Biochemist: The target is a cupin type-1 domain-containing protein from Nitrososphaerota.

Target sequence: MQKSNIRQIALDQSMLHYFKGRVEIKKMVTDALTKEVETFLVTFIDGARTKLHYHETDQVLIAAEGKGIVVVQTGVKMEDDTAATVKMDDVHYLNEGDFVCVPAYKWHWHGAVKGSNFAHYQIKKPGRTVWLEQ

Starting minibinder sequence: MTPEQEKEAKELFHQLFSQGAKLTSEQKEEKLDRLIEINIENIPEALIYIFKMSEEIQKGAEGFTPEDLKVAKKKFKEFVEKYNQWVKEEEANQ

Structure prediction before any mutation:
């Protein structure tokens, strides 16, 4: 059994390119320790957010501090039969103590409400994540 | 996608949109159909190629005649419609 304290975990520098704005990532339980669960603490500063992505496993987000937003893709909008844009009109706000399960294979992004900070725990089975630059 | 499908999709995309001048119209159509087929088999991931194809078609894909581009736009629209139908069905099953 391995015990750790979040205050003693160094900030991860390897995942920052998956985010827009300033984020702080603390990897807690990783796939180096177990294949059953992965846990992070992620802090979004001043409206920072993830890029658009999905996971191949369910992702639980537990709001720890501040004001969060989760935006889920609802389809693709076409203009002039050529220009595709994501439809992102499924919006959820998270306050302290709120939690949500983002289902596997759902394109989404999440982060802090504009002008706010937001910190959340993440719990999911380790698995592949697919990213877009948006 | 499997590693094999991912390699094939990347190669098809490159041949179509970076080397299109080397293809006949029939070859372009065949490769578009195959690229879309791979993505339809992997629909969550398909959003990546929807944006990639959208960008290339908007640029007026190099080596595509006006008729080639018309065919590509039609196939792309049908691809996006299938994607949207999948999203709608997935929401209904949740």
């Amino acid at each position: 059994m391995q015990k750790s304290n979040i205050r003693q975990i160094a900030l991860d520098q390897s995942m920052l390119h998956y985010f827009k704005g300033r984020v702080e990532i603390k990897k807690m339980v990783t796939d180096a320790l177990t294949k059953e669960v992965e846990t992070f603490l992620v802090t979004f500063i001043d409206g920072a957010r993830t890029k658009l992505h999905y996971h191949e496993t369910d992702q639980v987000l537990i709001a720890a501090e501040g004001k969060g937003i989760v935006v889920v893709q609802t389809g693709v909008k076409m203009e002039d039969d050529t220009a595709a844009t994501v439809k992102m009109d499924d919006v959820h706000y998270l306050n302290e103590g709120d939690f949500v399960c983002v289902p596997a294979y759902k394109w989404h992004w999440h982060g802090a409400v504009k002008g706010s900070n937001f910190a959340h725990y993440q719990i999911k089975k380790p698995g592949r994540t697919v990213w877009l630059e948006q | 996608m499997t590693p094999e499908q991912e390699k094939e999709a990347k190669e098809l995309f490159h041949q179509l949109f970076s080397q299109g001048a080397k293809l006949t119209s029939e070859q372009k159509e065949e490769k578009l159909d195959r690229l879309i087929e791979i993505n339809i088999e992997n629909i969550p991931e398909a959003l990546i190629y929807i944006f990639k194809m959208s960008e290339e078609i908007q640029k007026g894909a190099e080596g595509f005649t006006p008729e080639d581009l018309k065919v590509a736009k039609k196939k792309f629209k049908e691809f996006v419609e299938k994607y949207n139908q999948w999203v709608k069905e997935e929401e209904a099953n949740q």

All structures and binding effects here are inferred by computation, not measured.

What does Q58W/V87S do to the starting binder?

Structural biologist: Predicted binding is reduced. Trp58 in helix 3 adds contacts with the target's Met78 and Asp81, but binder residues Ser54, Ile57 and Lys73 lose interactions with target Thr82. In helix 4, Ser87 gives up most of valine's packing against target Thr74 and Gly75. Either replacement could be responsible, and the start remains the running best.

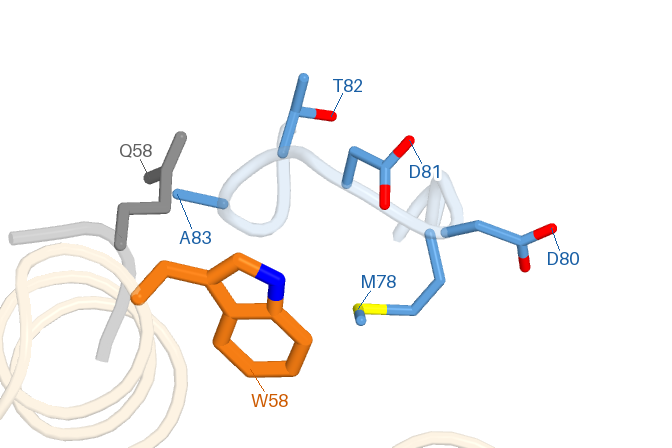
Q58W beside target Met78, Asp81, Thr82 and Ala83, with the old side chain gray, the new one orange and target residues blue. Here and below, any dashes link polar atoms that lie close in one sampled model; the discussion ignores those that don't recur across predictions.

Biochemist: What about I48A/F76L?

Structural biologist: That variant is a poorer predicted binder. Ile48 rests against the target's Trp107 and Leu132, which alanine scarcely reaches. Leu76 keeps phenylalanine's contact with target Met78 but loses Ala84. Both replacements remove hydrophobic bulk, a plausible cost that cannot be divided between them.

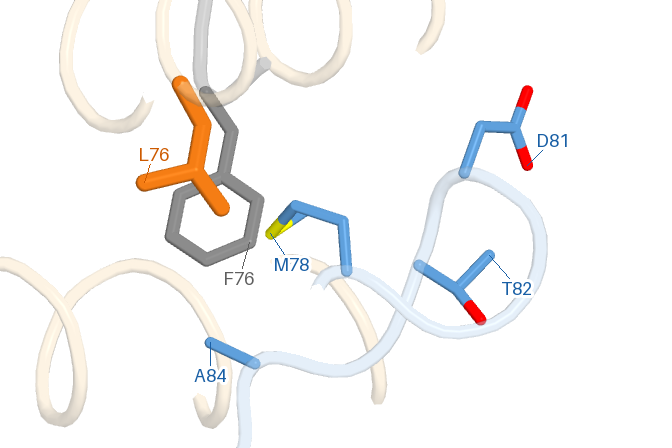
F76L near target Met78 and Ala84.

Biochemist: And Q58Y/F76V?

Structural biologist: The pair is predicted to be neutral and is not kept. Tyr58 reaches further than glutamine, hydrogen bonding to the target backbone at Glu79, Asp80 and Thr82. Meanwhile, Val76 loses target Ala84, and the binder's Ser54, Ile57 and Lys73 again lose their Thr82 interactions. Gains and losses may cancel.

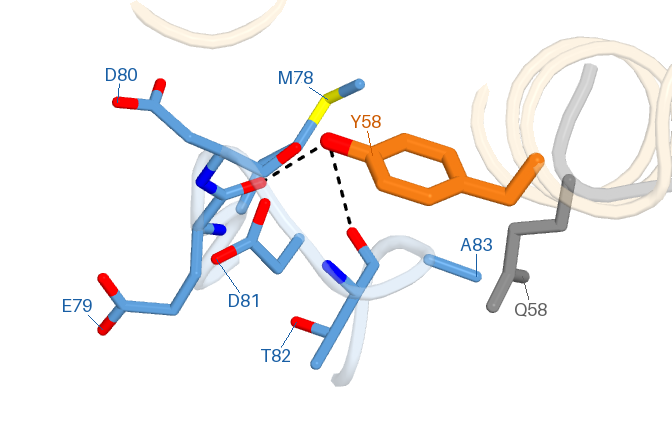
Q58Y alongside the target stretch from Met78 to Ala83.

Biochemist: How does K73N fare?

Structural biologist: Predicted binding is essentially unchanged. Lys73 lies against the target's Thr82, whereas asparagine meets neighboring Asp81 and hydrogen bonds to its backbone. It looks like an even trade along the same stretch of the target.

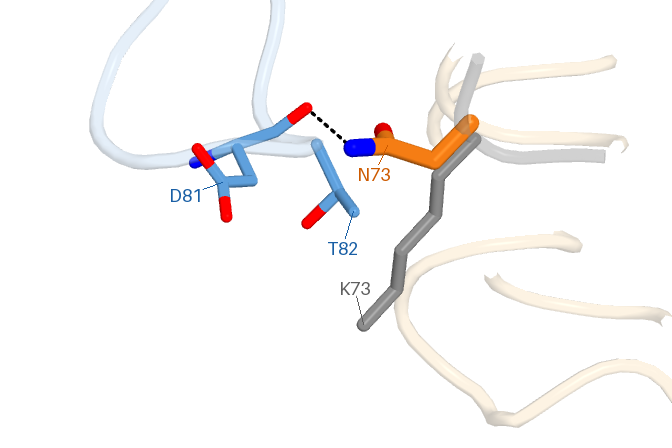
K73N with target Asp81 and Thr82.

Biochemist: What happens with L47N?

Structural biologist: Predicted binding is greatly reduced. Leu47 sits against a hydrophobic patch formed by the target's Val86, Trp107 and Leu132. Asparagine hydrogen bonds to target Trp107 and the Tyr105 backbone, but leaves Val86 and Leu132. The binder also loses Pro44's backbone hydrogen bond to Trp107 and Glu45's salt bridge to target Arg128. The new polar bonds apparently cannot repay these losses.

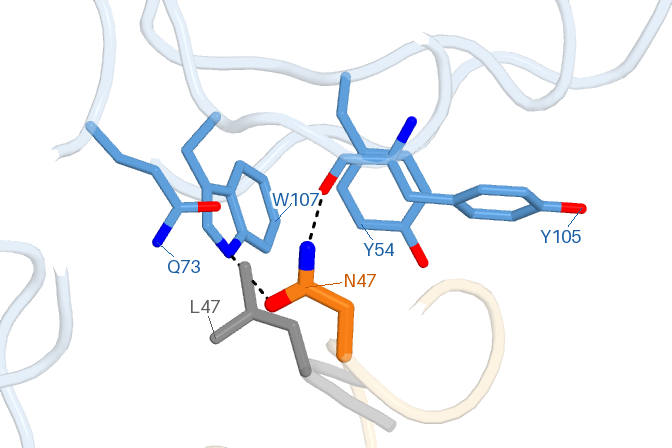
L47N near target Tyr54, Tyr105 and Trp107, with the old binder laid onto the new pose.

Biochemist: And L47H, at the same position?

Structural biologist: It is also predicted to be strongly deleterious. Of leucine's target partners, histidine retains only Trp107, and the binder's Ile48 and Phe51 both lose target Leu132. A flat, polar ring seems a poor substitute for a branched aliphatic side chain on this patch.

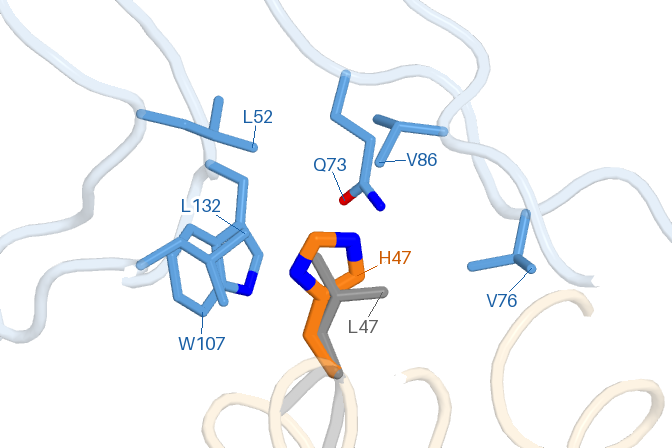
L47H among target Val86, Trp107 and Leu132.

Biochemist: What does the round with I48S/E91L give?

Structural biologist: A poorer predicted binder. Ser48 only grazes the target's Trp107 and Leu132, while Leu91 rests against target Thr74, which glutamate hardly reaches. The salt bridge to target Arg128 passes from binder Glu45 to Glu6. As with alanine, a small side chain at 48 is a likely cause, though neither replacement appears alone.

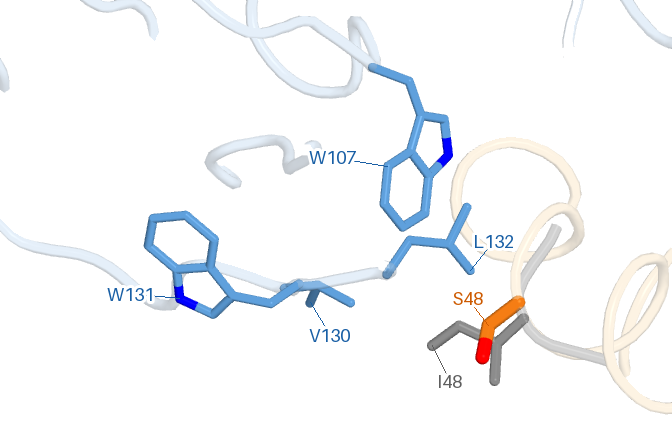
I48S facing target Trp107 and Leu132.

Biochemist: How about P44L/K77R?

Structural biologist: Together they are predicted to be deleterious. Leu44 preserves proline's contact with target Tyr105 and the backbone hydrogen bond to Trp107, but loses Tyr54. Arg77, although still positive, does not reproduce lysine's salt bridge to target Asp81. Either loss might contribute.

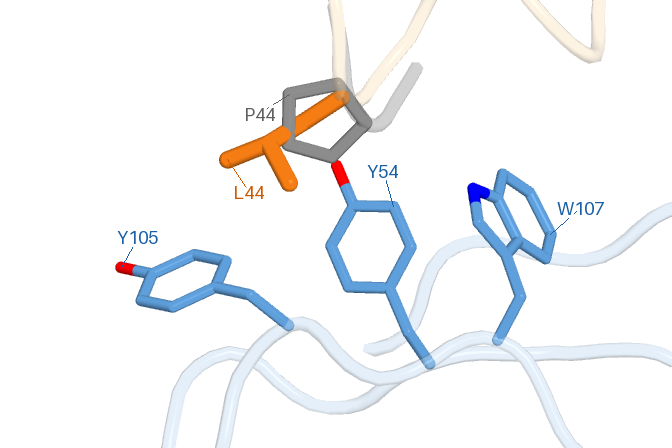
P44L with target Tyr54, Tyr105 and Trp107.

Biochemist: What comes of I48P/N84L?

Structural biologist: Predicted binding is sharply reduced. Pro48 still touches the target's Trp107 and Leu132, but proline lacks a backbone NH and may strain helix 3. Leu84 meets target Gly75 and Val76, yet cannot form asparagine's hydrogen bond to the Val76 backbone. Binder residues Pro44, Val80 and Tyr83 also lose packing, so the disturbance extends across helices 3 and 4.

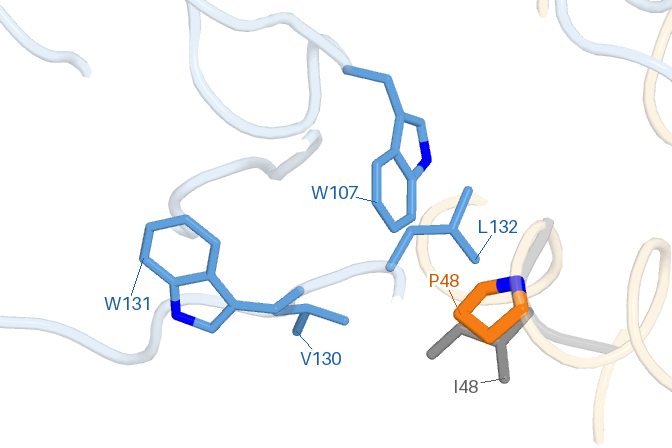
I48P beside target Trp107 and Leu132.

Biochemist: And Y83N/E91D?

Structural biologist: This is a far poorer predicted binder. In the running best, Tyr83 hydrogen bonds to the target's Gln73 and lies against both Gln73 and Val76, while binder Glu91 is peripheral. The variant cannot be placed reliably on the target, so its contacts are unknown. Losing the tyrosine is the likelier cause, since asparagine has neither its reach nor its ring.

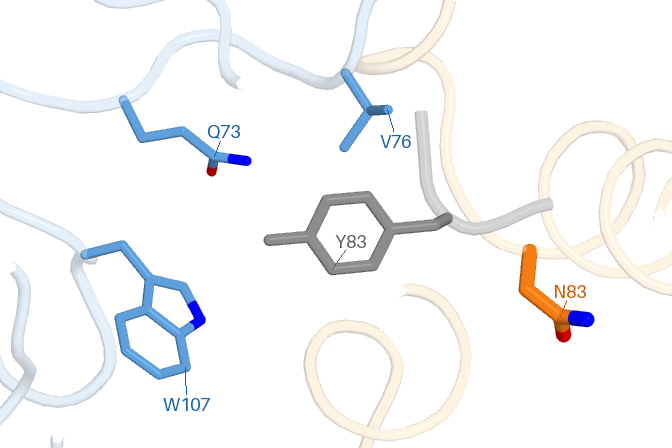
Y83N near target Gln73, Val76 and Trp107, with the variant laid onto the earlier design's pose.

Biochemist: What is the effect of Q58S?

Structural biologist: It is predicted to be neutral. Serine largely withdraws from the target's Thr82 and Ala83, which glutamine touches, suggesting that this packing contributes little.

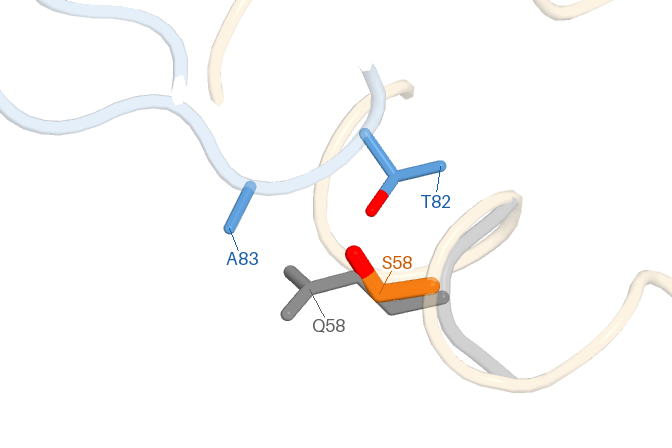
Q58S next to target Thr82 and Ala83.

Biochemist: How does V80I compare with the running best?

Structural biologist: Predicted binding stays about the same. Isoleucine covers the target's Val76 and Met78, as valine does, so the extra carbon seems tolerated. Elsewhere, binder Ile48 loses target Leu132, and binder Lys77 exchanges its Asp81 salt bridge for contact with Met78, without evident net cost.

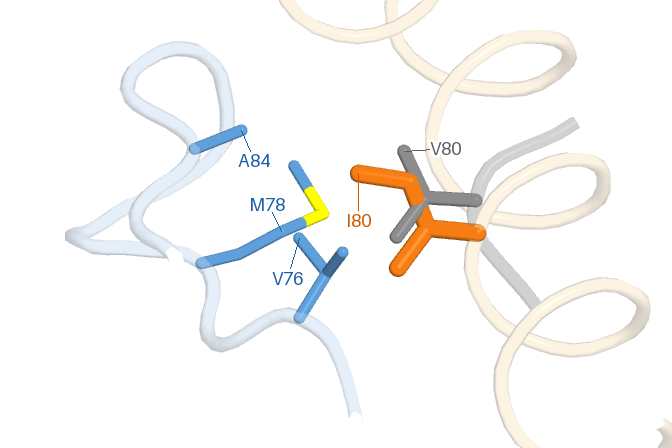
V80I with target Val76, Met78 and Ala84.

Biochemist: What about K77N?

Structural biologist: Predicted binding is effectively unchanged, so the start is still the running best. Asparagine replaces the salt bridge to target Asp81 with packing and a hydrogen bond to that residue's backbone. A positive charge at 77 appears dispensable.

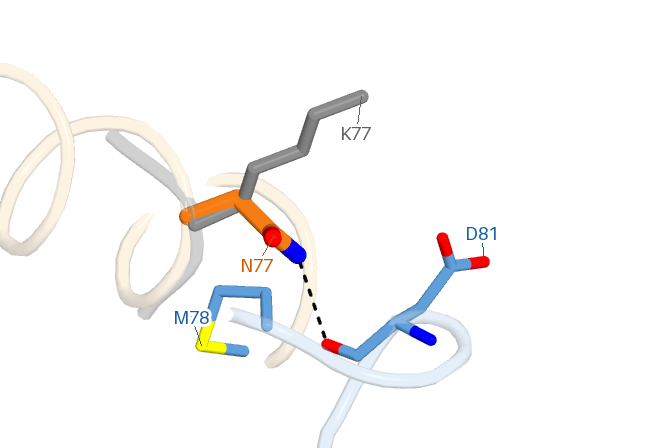
K77N near target Met78 and Asp81.

Biochemist: What does E90F/E91D do?

Structural biologist: Predicted binding is improved, and both replacements enter the running best. Glu90 has no stable target partner, but Phe90 lies against the target's Lys106. Asp91 forms a salt bridge with that lysine, which Glu91 only brushes. Lysine offers both a hydrocarbon stem and a charged tip, so an aromatic and an acid on helix 4 may suit it well, although neither can be credited separately. Asp91's presence here also points toward Y83N as the trouble in Y83N/E91D.

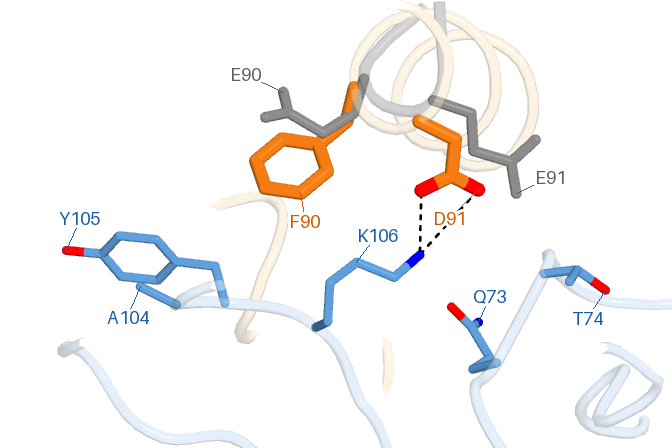
E90F/E91D with target Thr74, Tyr105 and Lys106.

Biochemist: On that background, how does K77Q fare?

Structural biologist: The replacement is predicted to be neutral and is not carried forward. In this running best, Lys77 merely skims the target's Met78. Glutamine touches target Asp81 and hydrogen bonds to its backbone, much as asparagine does, again with no clear benefit.

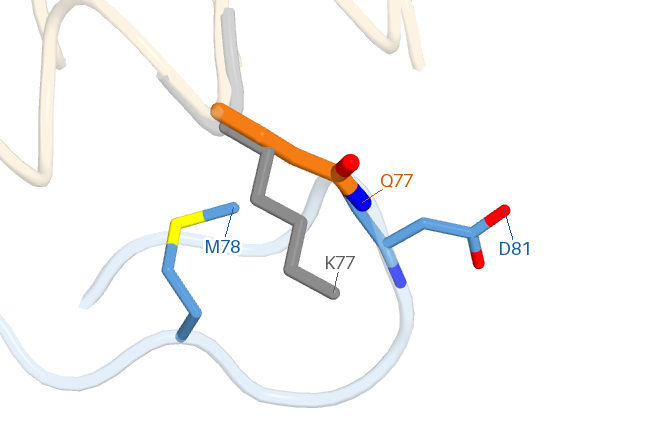
K77Q beside target Met78 and Asp81.

Biochemist: And L47V?

Structural biologist: It makes a poorer predicted binder. Valine keeps the target's Trp107 but falls short of Val86 and Leu132. The penalty is milder than those for asparagine and histidine on the starting design, suggesting that both hydrophobicity and reach matter at 47. Leucine stays.

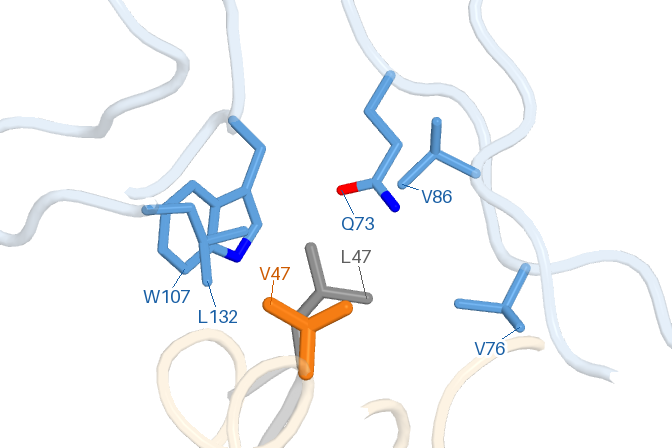
L47V facing target Val86, Trp107 and Leu132.

Biochemist: What happens in the round with S54V/F76I?

Structural biologist: Predicted binding is about level, and neither replacement is kept. Ser54 hydrogen bonds to the target backbone at Thr82 and Ala84, while valine instead nestles against Met78, Ala83 and Ala84. Ile76 loses phenylalanine's hold on Met78 and Ala84, and binder Ile57 and Gln58 lose their packing too. Val54 may compensate by covering the surface that Phe76 vacates.

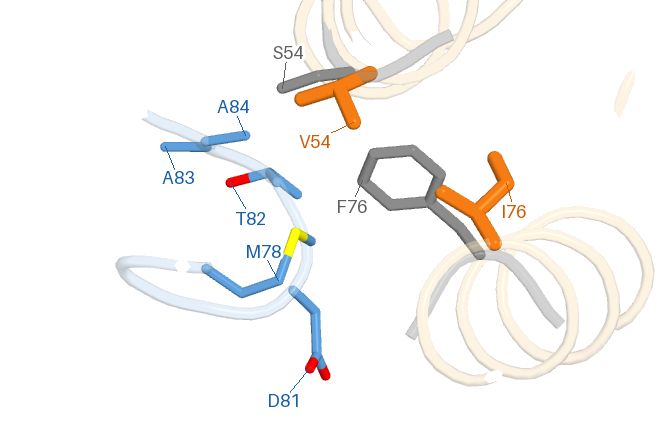
S54V/F76I among target Met78, Thr82, Ala83 and Ala84.

Biochemist: What does K77V/Y83N do?

Structural biologist: Predicted binding is greatly reduced, and E90F/E91D remains the running best. The variant has no dependable placement on the target, so its contacts cannot be read. Position 77 tolerates asparagine and glutamine, whereas both variants carrying Asn83 fare very poorly. That implicates the loss of Tyr83's interactions with target Gln73 and Val76, though Y83N never appears alone.

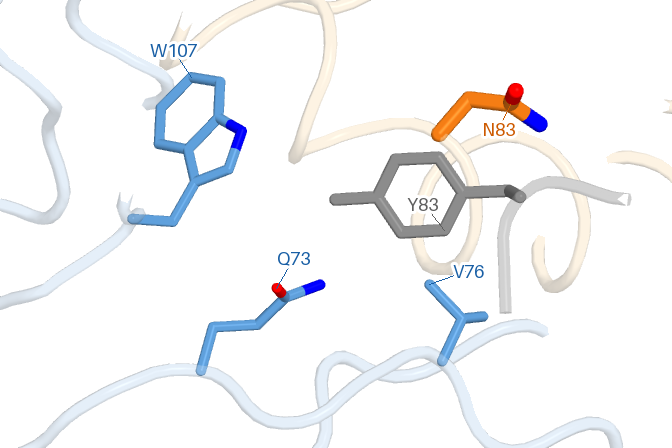
Y83N beside target Gln73, Val76 and Trp107, with the variant laid onto the earlier design's pose.

Biochemist: How about F51L?

Structural biologist: It is predicted to be beneficial and joins the running best. Phe51 touches the target in the starting design, but has no consistent contact in the E90F/E91D background. Leu51 settles against the target's Val86 and Leu132, one turn along helix 3 from binder Leu47, and binder Phe90 gains target Tyr105. The smaller, more flexible leucine may fit this hydrophobic patch more readily than a rigid ring.

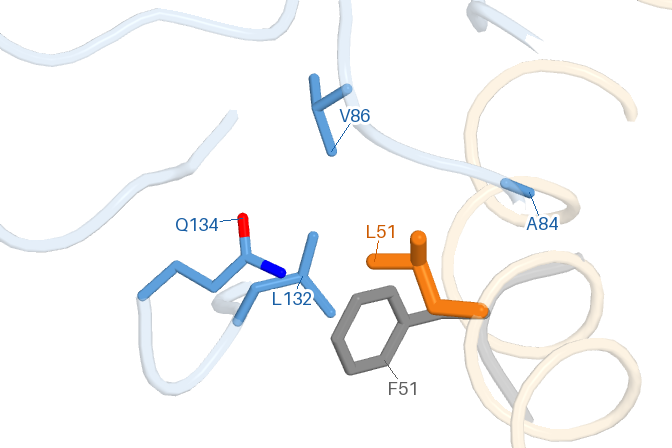
F51L with target Ala84, Val86, Leu132 and Gln134.

Biochemist: Which design ranks best overall?

Structural biologist: The one carrying F51L/E90F/E91D, a far better predicted binder than the start, with a confidently modelled interface.

Its sequence: MTPEQEKEAKELFHQLFSQGAKLTSEQKEEKLDRLIEINIENIPEALIYILKMSEEIQKGAEGFTPEDLKVAKKKFKEFVEKYNQWVKEFDANQ

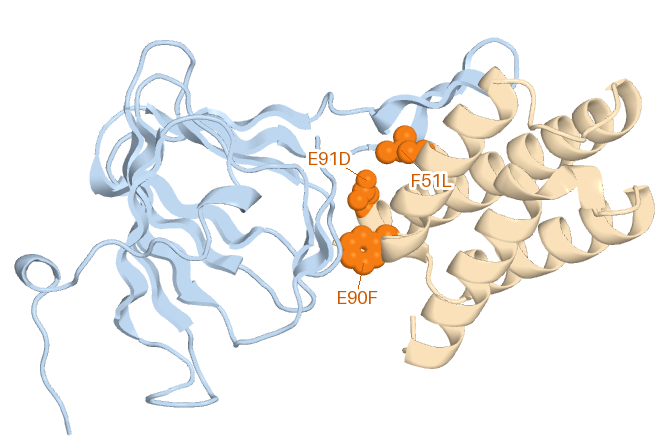
The whole final complex, with the target pale blue, the binder pale orange and the side chains of F51L/E90F/E91D as orange spheres.

Biochemist: What does this target want from a binder?

Structural biologist: On helix 3, the predictions favor aliphatic side chains with enough reach, Leu47, Ile48 and Leu51, over the target's Val86, Trp107 and Leu132, with binder Pro44 against target Tyr54 and Tyr105. On helix 4, they favor Tyr83 and Asn84 for packing and hydrogen bonds at target Gln73 and Val76, and an aromatic and acidic pair, Phe90 with Asp91, at target Lys106.

Binder positions 58, 73 and 77, facing the target's Asp81 and Thr82, are more permissive, and extra hydrogen bonds there bring no clear predicted gain. The predictions argue against polar or shorter residues at 47 and, on the evidence of paired replacements, against small residues or proline at 48 and against giving up the tyrosine at 83.